The binder covers a surface of a bacterial GIY-YIG domain-containing protein where a strand rich in aromatic and aliphatic side chains runs between polar loops and charged residues on helices. The binder is an antibody Fv with one heavy and one light variable domain. Every structure and outcome here comes from computation, and none has been measured at the bench.

Target sequence: MVGLVQQQNNYVYIVRCSDQTLYTGWTNHLEKRIEAHNAGKGAKYTKARRPVELVYFETFDNKGDAIKREYQIKQLKRSEKEKLILRKKKI

Starting design: VH: EVQLVESGGGLVQPGRSLRLSCTASGFSFRLYNMDWVRQAPGKGLEWVAEIKVKFNGYHTEYAESVKGRFTISRDDSKSIVYLQMNSLRTEDTALYYCTRVRGIYAGGKDYNPSEVWGKGTTVTVSS VL: DIQMTQSPSSVSASVGDRVTITCRASQSIGLSLNWYQQKPGKAPKLLIYKASNLQSGVPSRFSGSGSGTDFTLTISSLQPEDFASYFCQQTYSDRYTFGGGTKVEME

This is the structural model for those sequences.
């Protein structure tokens, strides 16, 4: 069955806002979620700080792991989030 | 609806060049690393190359057997992966598959199965 | 590069048999091991990723186990559609490598 099954990915992501702050979220539809942020339909935090740019994401095969990881990333200090972003860029 | 369609294979003489294309549809192409895997007639599978997403700098890796001769590239606007094959040898004769890699994150690292495969395109290198 | 040694190279079996295929890595690869099935004339199909995770749509008679250097694919009760070649693949290093394959054929 070629092309009949839609794989559902769970993404945890970081966007860089216009004021250079970072926002972390999760979604099943990463591209649409970033579009929603920039259309002012995402979150209150990002609406006031548009445009936003995707700078990091991770893909999960289940929602539970994604939500747990989102929580973990939200607990990181800014410098730790920047290290995470930098490592993905290099490799 | 997810599809990978390879093209550009054919019969070529040793030392010549050939460019393969893989057209992707039905998914967010720019979110996936993409691989080429080949299979010589009657033989097993051999990984050839990978190109990472733009977010990862479009980084490439090559099997030692093709490094310096083959170049993988991608055009995210067209959802196409390419394999430029230079200085072809008879041992490059194979069915070439394009694959979509699902970079599953767990425990601080990514796991990278080839989740979707095309039907392949045949390259024959013969005098 | 990490060498993947797959055994046996072929197995003759009957419908209903339990089939076990092994894959050994030349160094520890943690859980970075995938299994693929390939039927004649067809592209490979992902069965198992991360050593033991069953890909969506794959029957539960398939299972994977192992970590480090030694890995096993098991088919608990062979079905007619399971006669095929099976390949392991490591993705631990930057250069992925496949095992040599195991052909499961009708006795």
């Amino acid at each position: 069955m070629v092309g009949l099954v839609q794989q559902q990915n769970n993404y945890v992501y970081i966007v860089r806002c216009s004021d250079q702050t970072l926002y972390t979220g999760w979604t099943n539809h990463l591209e649409k979620r970033i579009e929603a942020h920039n259309a002012g339909k995402g979150a209150k935090y990002t609406k006031a700080r548009r445009p936003v740019e995707l700078v990091y994401f991770e893909t999960f095969d289940n929602k539970g792991d994604a939500i747990k990881r989102e929580y973990q990333i939200k607990q990181l200090k800014r410098s730790e989030k920047e290290k995470l972003i930098l490592r993905k860029k290099k490799i | 609806e997810v599809q990978l369609v390879e093209s550009g294979g054919g019969l070529v003489q040793p030392g010549r060049s050939l460019r393969l294309s893989c057209t992707a549809s039905g998914f967010s192409f720019r979110l996936y690393n993409m691989d080429w895997v080949r299979q010589a007639p009657g033989k097993g599978l051999e990984w050839v190359a990978e190109i990472k997403v733009k977010f990862n700098g479009y980084h490439t890796e090559y099997a030692e057997s093709v490094k310096g001769r083959f170049t993988i590239s991608r055009d995210d606007s067209k959802s196409i992966v390419y394999l430029q094959m230079n200085s072809l040898r008879t041992e490059d004769t194979a069915l070439y598959y394009c694959t979509r890699v699902r970079g599953i994150y767990a425990g601080g690292k990514d796991y990278n199965p080839s989740e979707v495969w095309g039907k392949g395109t045949t390259v024959t290198v013969s005098s | 590069d990490i060498q993947m040694t797959q055994s046996p190279s072929s197995v003759s079996a009957s419908v209903g048999d339990r089939v076990t295929i092994t894959c050994r890595a030349s160094q520890s690869i943690g859980l970075s091991l995938n299994w693929y099935q390939q039927k004649p004339g067809k592209a490979p199909k992902l069965l198992i990723y991360k050593a033991s995770n069953l890909q969506s749509g794959v029957p539960s008679r398939f299972s994977g186990s192992g970590s480090g250097t030694d890995f096993t694919l098991t088919i608990s009760s062979l079905q007619p559609e399971d006669f095929a070649s099976y390949f392991c693949q490591q993705t631990y290093s930057d250069r992925y490598t496949f095992g040599g394959g195991t052909k499961v054929e009708m006795e």

Numbering runs sequentially along each chain, without an antibody numbering scheme. Binder residues are marked heavy or light, and unmarked residues belong to the target. Each variant is compared with its parent, the best design up to that point, and only a better variant passes on its substitutions.

At the start, heavy Leu31 in CDR-H1 lies against Tyr11, Leu30, Glu31 and Phe57, while heavy Phe55 in CDR-H2 meets Tyr56, Phe57 and Lys88. In CDR-H3, heavy Tyr105 pairs its backbone with that of Thr59, rests on Glu58, Phe60 and Arg69, and hydrogen-bonds to Arg69. Further polar contacts reach Asn9, Glu31 and Asp61.

Heavy G103T + light Y49N is about as good a predicted binder as the parent. Light Tyr49, a framework residue, lies against Asp61 and hydrogen-bonds to it, whereas the shorter asparagine keeps no steady contact. Heavy position 103 in CDR-H3 only grazes Thr59 with either residue. Heavy Arg102 gains a salt bridge to Asp61, which may offset the loss of the tyrosine.

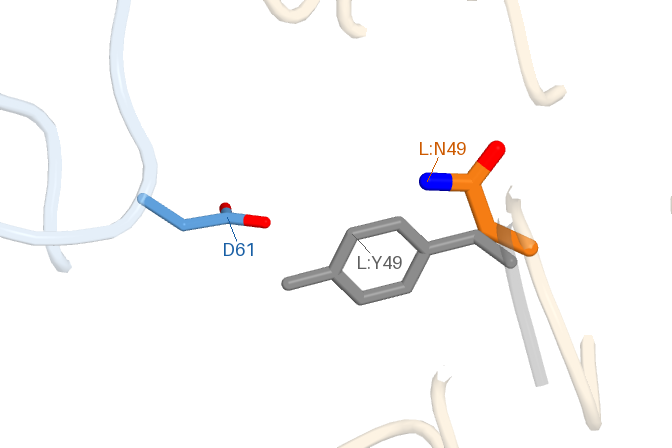
Light Y49N is shown beside target Asp61, with the old side chain in gray, the new one in orange and the target in blue. In every panel, a dashed line is a polar contact in that particular model; the text follows the consensus of the predictions, so the two can differ.

Heavy R30H + R102S gives a far poorer predicted binder. In the parent, heavy Arg30 in CDR-H1 forms a salt bridge with Glu31, and heavy Arg102 in CDR-H3 hydrogen-bonds to Asn9 and leans on Asp61. The variant cannot be placed reliably on the target. Removing two long, positive side chains beside acidic residues is a plausible cause, though their shares cannot be separated.

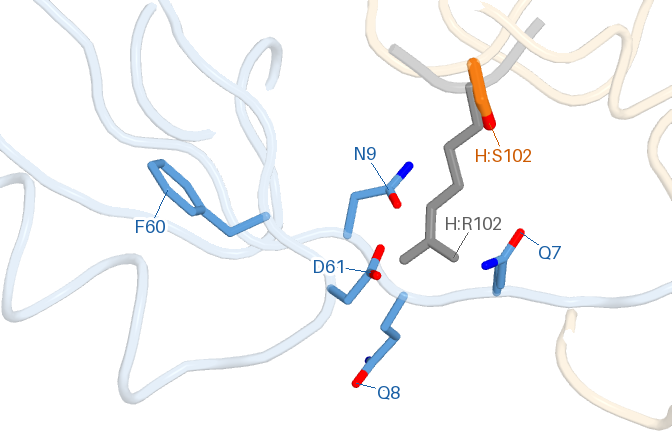
Heavy R102S is shown with target Gln7, Gln8, Asn9, Phe60 and Asp61.

With heavy L31F + light N53L, the Fv is a much poorer predicted binder, and its position on the target becomes uncertain. Heavy Leu31 fits among Tyr11, Leu30, Glu31 and Phe57 in the parent, while light Asn53 in CDR-L2 scarcely reaches Asp61. A rigid ring may not fit where the leucine does, but the light substitution could also contribute.

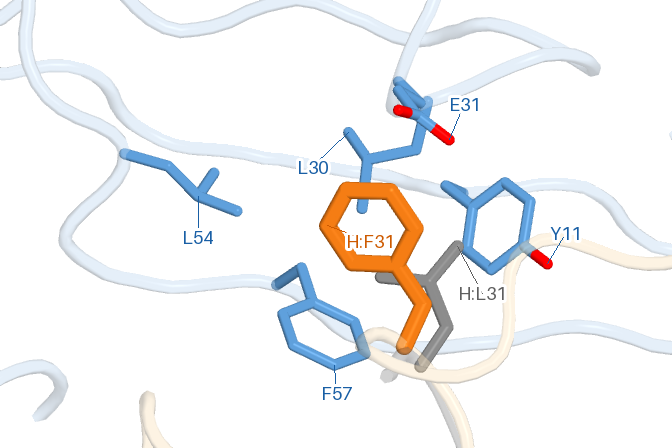
Heavy L31F is shown among target Tyr11, Leu30, Glu31, Leu54 and Phe57.

Heavy G103S makes a better predicted binder and is carried forward. Serine, like glycine, only brushes Thr59, so the contacts do not explain the gain. A small side chain might steady CDR-H3. The earlier threonine brought no net gain, but it is bulkier and came with a second substitution.

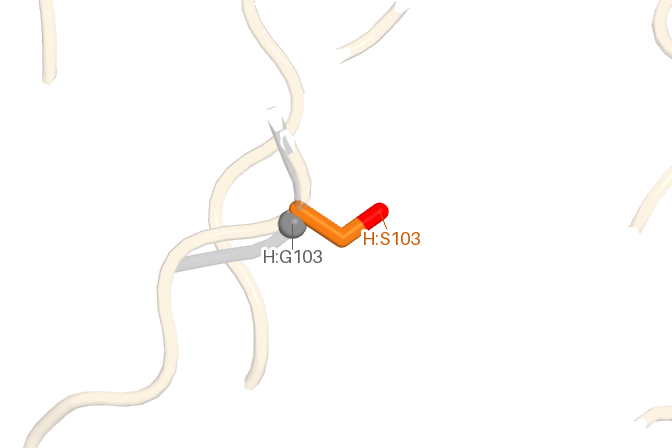
Heavy G103S is shown with no target residue near enough to be drawn.

The variant heavy S28F + I104L is a far poorer predicted binder than this new parent. Heavy Ser28 in CDR-H1 touches and hydrogen-bonds to Glu31, and heavy Ile104 in CDR-H3 rests on Asp61. After substitution, no dependable arrangement of the complex emerges. Phenylalanine replaces a hydroxyl with a large nonpolar ring beside a carboxylate, and leucine shifts the branching next to heavy Tyr105. Either could be responsible.

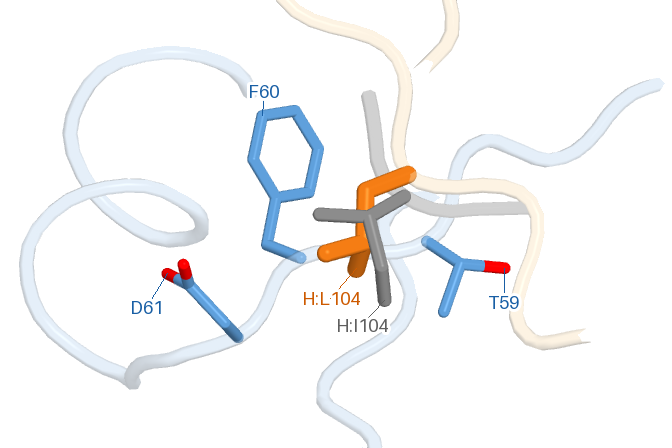
Heavy I104L is shown beside target Thr59, Phe60 and Asp61.

Heavy N56D leaves predicted binding essentially unchanged. The CDR-H2 asparagine lies against Lys88 and hydrogen-bonds to its backbone. Aspartate keeps the packing but loses the bond, so either that bond matters little or a negative charge near the lysine makes up for it.

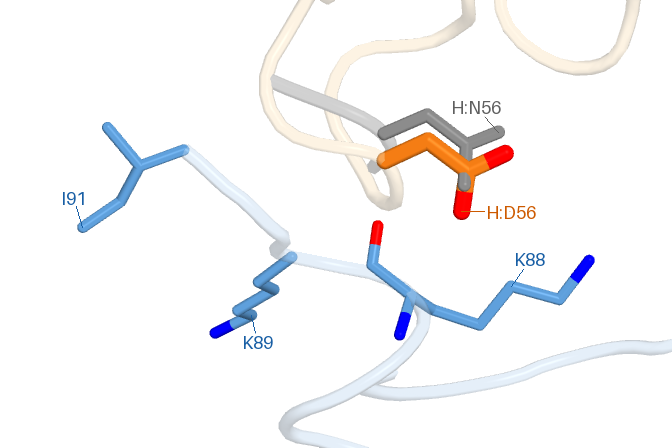
Heavy N56D is shown with target Lys88, Lys89 and Ile91.

Heavy G57R + R102G yields a much poorer predicted binder, with no trustworthy placement on the target. Heavy Gly57 in CDR-H2 sits just within reach of Lys89, where an arginine could meet charge repulsion. Glycine at heavy position 102 removes the side chain of a residue that hydrogen-bonds to Asn9, and may loosen the loop. Both variants lacking heavy Arg102 fare badly, which suggests that it matters, although neither isolates it.

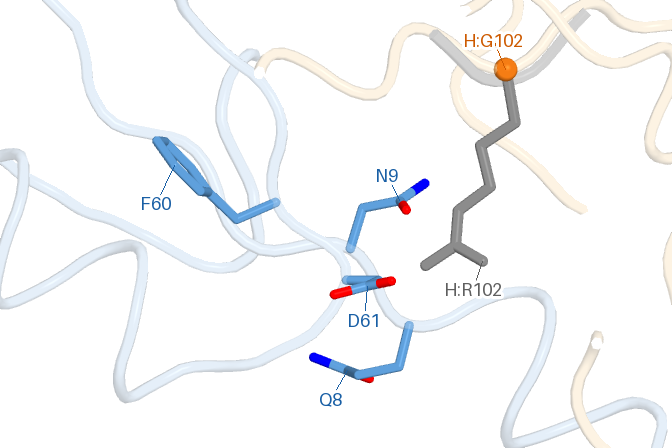
Heavy R102G is shown with target Gln8, Asn9, Phe60 and Asp61.

Heavy F55I + light R95P is a far better predicted binder, and both substitutions are kept. In this parent, heavy Phe55 lies on target Leu54, Val55 and Phe57. Isoleucine covers target Val55, Tyr56, Phe57 and Lys88, and its backbone hydrogen-bonds to that of Lys89. Heavy Val53 also comes to rest on Phe57, and heavy Leu31 on Glu31. The smaller side chain may let CDR-H2 settle closer to the strand. Light position 95 in CDR-L3 has no steady target contact before or after, yet proline could help indirectly by stiffening its loop, so neither substitution can take sole credit.

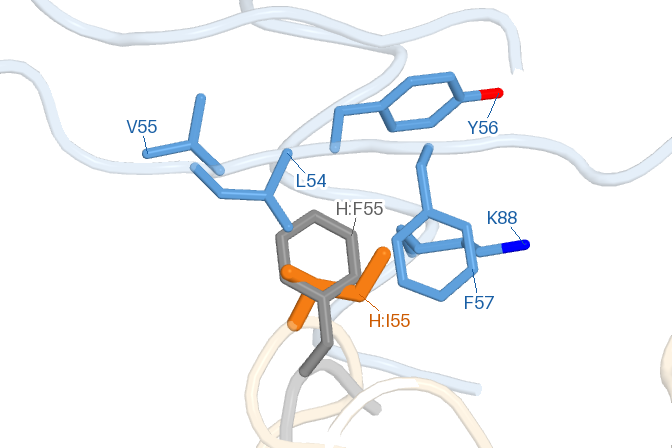
Heavy F55I is shown against target Leu54, Val55, Tyr56, Phe57 and Lys88.

On its own, heavy Y32I makes a poorer predicted binder. The CDR-H1 tyrosine hydrogen-bonds to Asn9, while isoleucine, shorter and nonpolar, makes no lasting contact. Heavy Ile55 also loses its packing on Lys88 and its backbone bond to Lys89, suggesting that the tyrosine helps position the wider interface.

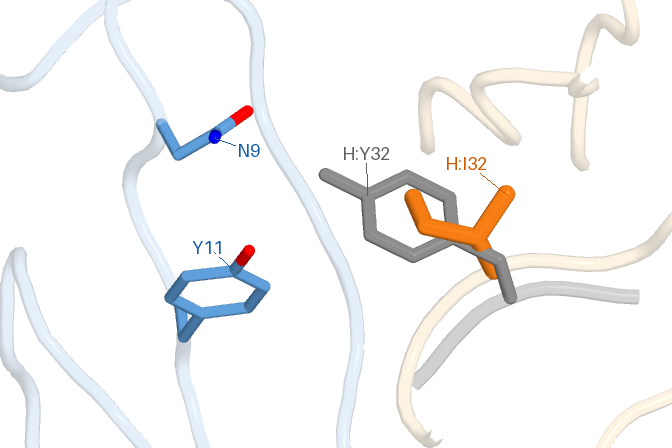
Heavy Y32I is shown beside target Asn9 and Tyr11.

Heavy I55Y is neither a better nor a poorer predicted binder. Tyrosine lies on target Leu54, Val55 and Phe57, as phenylalanine did. The backbone bond to Lys89 disappears, as do the contacts of heavy Leu31 with Glu31 and heavy Val53 with Phe57. Since these losses cost little, ring removal alone probably does not explain the earlier large gain, and light Pro95 may have a share in it.

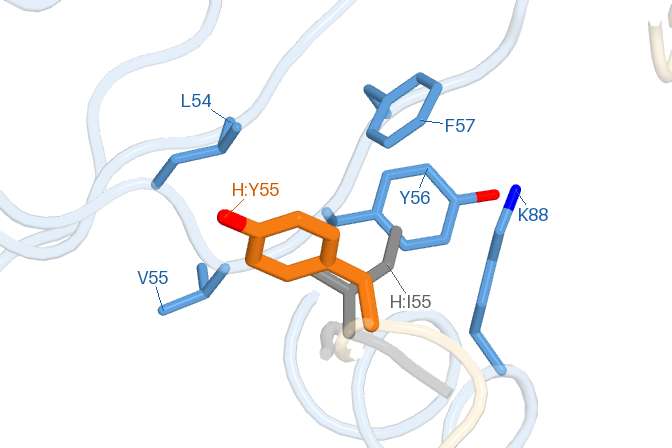
Heavy I55Y is shown against target Leu54, Val55, Tyr56, Phe57 and Lys88.

The pair heavy L31M + I55L produces a far poorer predicted binder. Methionine keeps Leu30 and Glu31 but loses the rings of Tyr11 and Phe57. Heavy Leu55 covers the strand from Leu54 to Phe57 while giving up Lys88 and Lys89, and heavy Asp110 loses its salt bridge to Lys88. Flexible methionine may fill the space between the rings less well than leucine, though the losses around Lys88 could matter too.

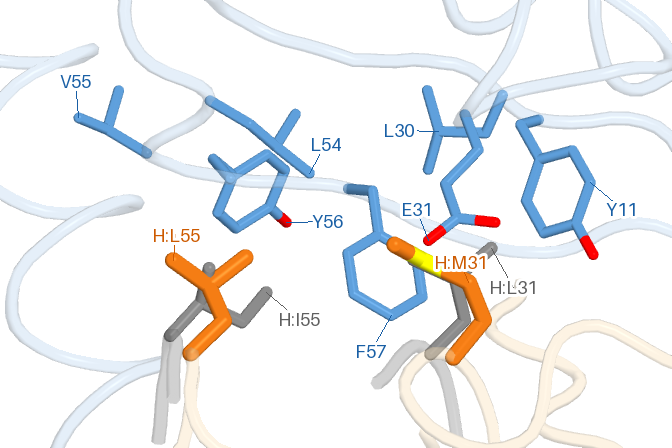
Heavy L31M + I55L is shown with target Tyr11, Leu30, Glu31 and Leu54 through Phe57.

Heavy Y32I + I55V comes out level with the parent as a predicted binder. The hydrogen bond to Asn9 is again lost, and heavy Ser28 no longer rests on Glu31. Valine trades the contacts with Lys88 and Lys89 for one with Leu54, while keeping target Val55, Tyr56 and Phe57. Because heavy Y32I alone is unfavorable, valine appears to compensate for it.

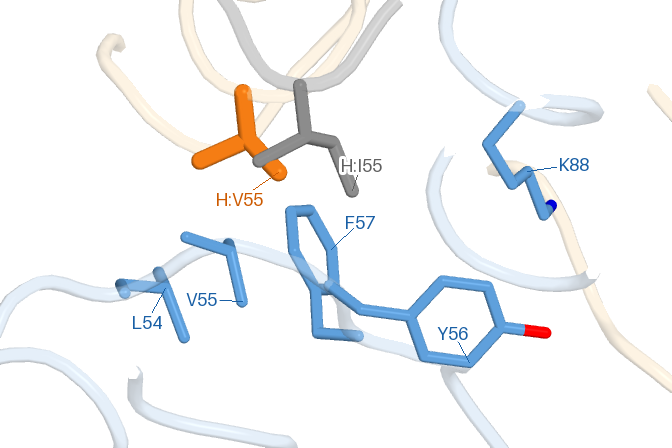
Heavy I55V is shown with target Leu54, Val55, Tyr56, Phe57 and Lys88.

Heavy I55V + E115D is a better predicted binder and becomes the parent. Valine again spans Leu54 to Phe57, while heavy position 115 in CDR-H3 has no steady contact as either acid. The gain comes even though heavy Asn56 loses its hydrogen bond to the Lys88 backbone and heavy Ile104 leaves Asp61. Together with the preceding variant, this suggests that compact valine suits the hydrophobic strand, although an indirect effect of the aspartate remains possible.

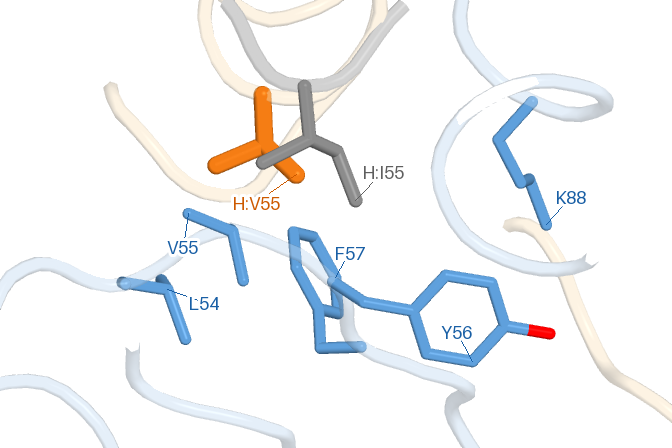
Heavy I55V is shown beside target Leu54 through Phe57 and Lys88.

With heavy G57F, predicted binding stays about the same. Glycine hardly reaches Lys89, whereas phenylalanine lies against both Lys88 and Lys89. Added contact with these flexible lysines seems to be worth little.

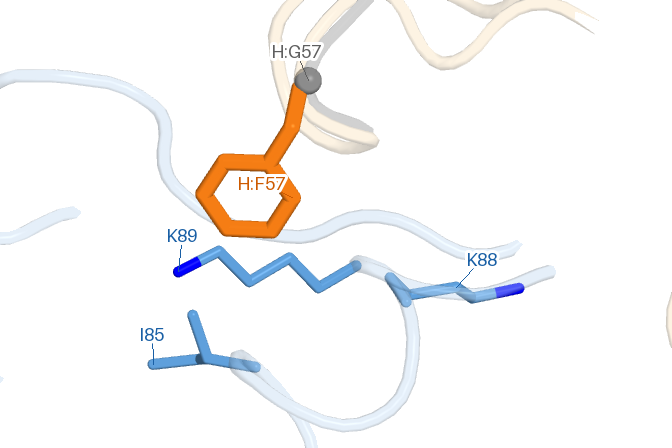
Heavy G57F is shown with target Ile85, Lys88 and Lys89.

Heavy V55I + D110T gives a poorer predicted binder. Isoleucine exchanges the contact with Leu54 for one with Lys88. In CDR-H3, heavy Asp110 forms a salt bridge with Lys88, but neutral threonine makes no steady contact. Both the lost charge pair and the reversal of the valine substitution may contribute.

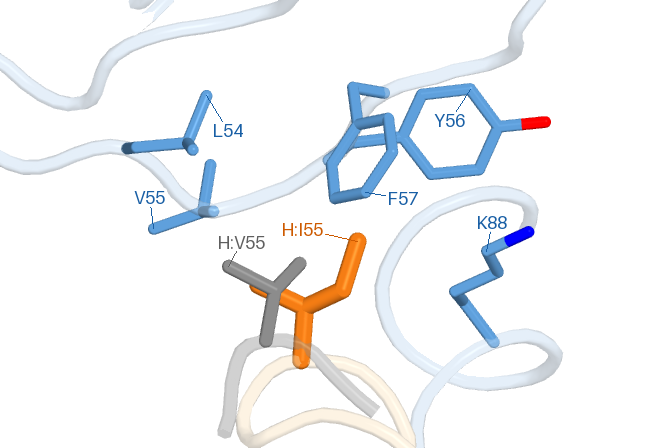
Heavy V55I is shown against target Leu54, Val55, Tyr56, Phe57 and Lys88.

Heavy K52Q + light N53T roughly matches the parent as a predicted binder. Heavy position 52 in CDR-H2 goes from grazing Ile91 to grazing Lys88, and light position 53 remains at the fringe of Asp61. These marginal sites appear to tolerate an exchange of polar side chains.

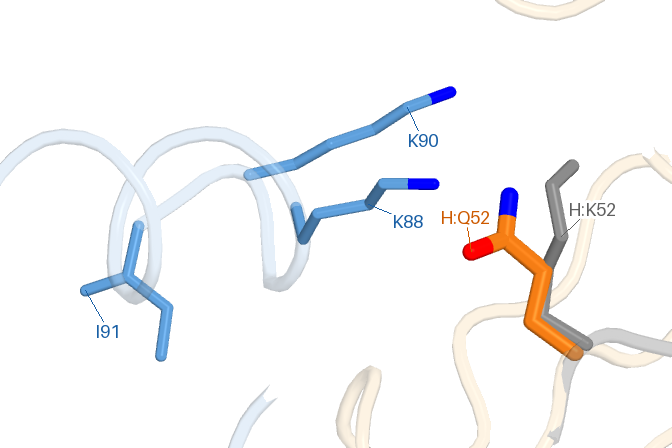
Heavy K52Q is shown with target Lys88, Lys90 and Ile91.

Heavy G26L + L31R is a far poorer predicted binder. Heavy position 26 in CDR-H1 has no steady contact in either form. Heavy Arg31 forms a salt bridge with Glu31 and touches Leu30, Leu54 and Phe57, but loses the leucine's contact with Tyr11. Heavy Ile104 regains Asp61, while heavy Arg102 loses its salt bridge to that residue and light Tyr49 its packing on it. A long, charged side chain in a largely nonpolar site may displace the interface, though losing the glycine could also distort the loop.

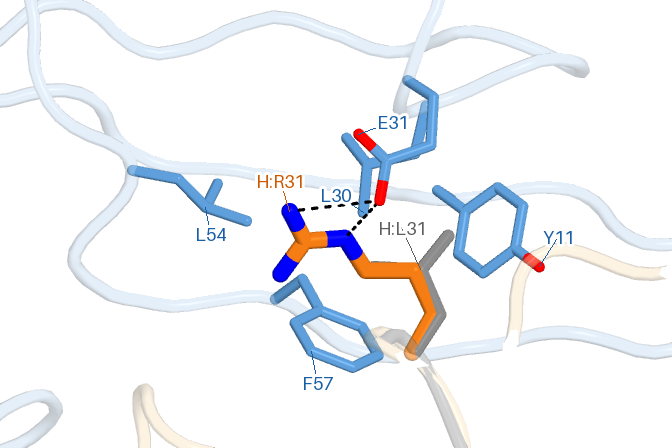
Heavy L31R is shown among target Tyr11, Leu30, Glu31, Leu54 and Phe57.

The best design overall carries heavy F55V + G103S + E115D and light R95P. It is a far better predicted binder than the starting design, and its interface is modelled with confidence.

Final design: VH: EVQLVESGGGLVQPGRSLRLSCTASGFSFRLYNMDWVRQAPGKGLEWVAEIKVKVNGYHTEYAESVKGRFTISRDDSKSIVYLQMNSLRTEDTALYYCTRVRSIYAGGKDYNPSDVWGKGTTVTVSS VL: DIQMTQSPSSVSASVGDRVTITCRASQSIGLSLNWYQQKPGKAPKLLIYKASNLQSGVPSRFSGSGSGTDFTLTISSLQPEDFASYFCQQTYSDPYTFGGGTKVEME

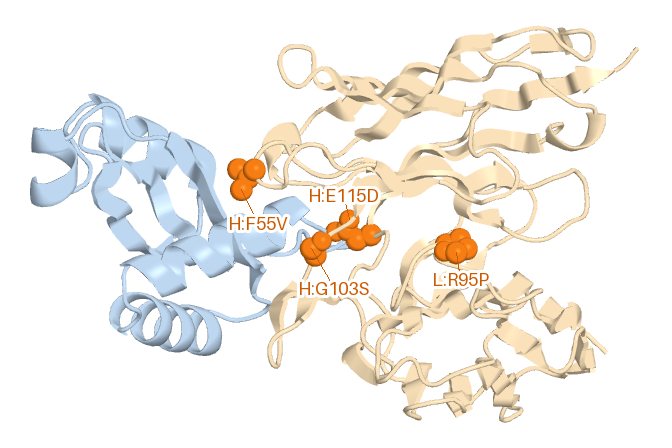
The whole final complex is shown with the target in pale blue, the binder in pale orange and the side chains that differ from the start as orange spheres.

Against this target, the predictions favor compact, branched hydrophobic side chains around Phe57. Leucine is preferred at heavy position 31, where it also reaches Tyr11, Leu30 and Glu31. Valine appears best at heavy position 55, supported by heavy Val53, although isoleucine and tyrosine are accommodated. Heavy Tyr105, which is never varied, continues the interface along the strand and pairs with the backbone of Thr59.

Around this core, the predictions favor matched polar partners: heavy Ser28 for Glu31, heavy Tyr32 and heavy Arg102 for Asn9, heavy Arg102 and light Tyr49 for Asp61, and heavy Asp110 for Lys88. Serine is favored over glycine at heavy position 103, and light Pro95 is worth keeping, though direct contacts explain neither. The changes to avoid are a ring, methionine or arginine at heavy position 31, and loss of the polar side chains at heavy positions 28, 32, 102 and 110. Of these, only the cost of replacing heavy Tyr32 is seen in isolation. Extra bulk against Lys88 and Lys89 brings no predicted benefit.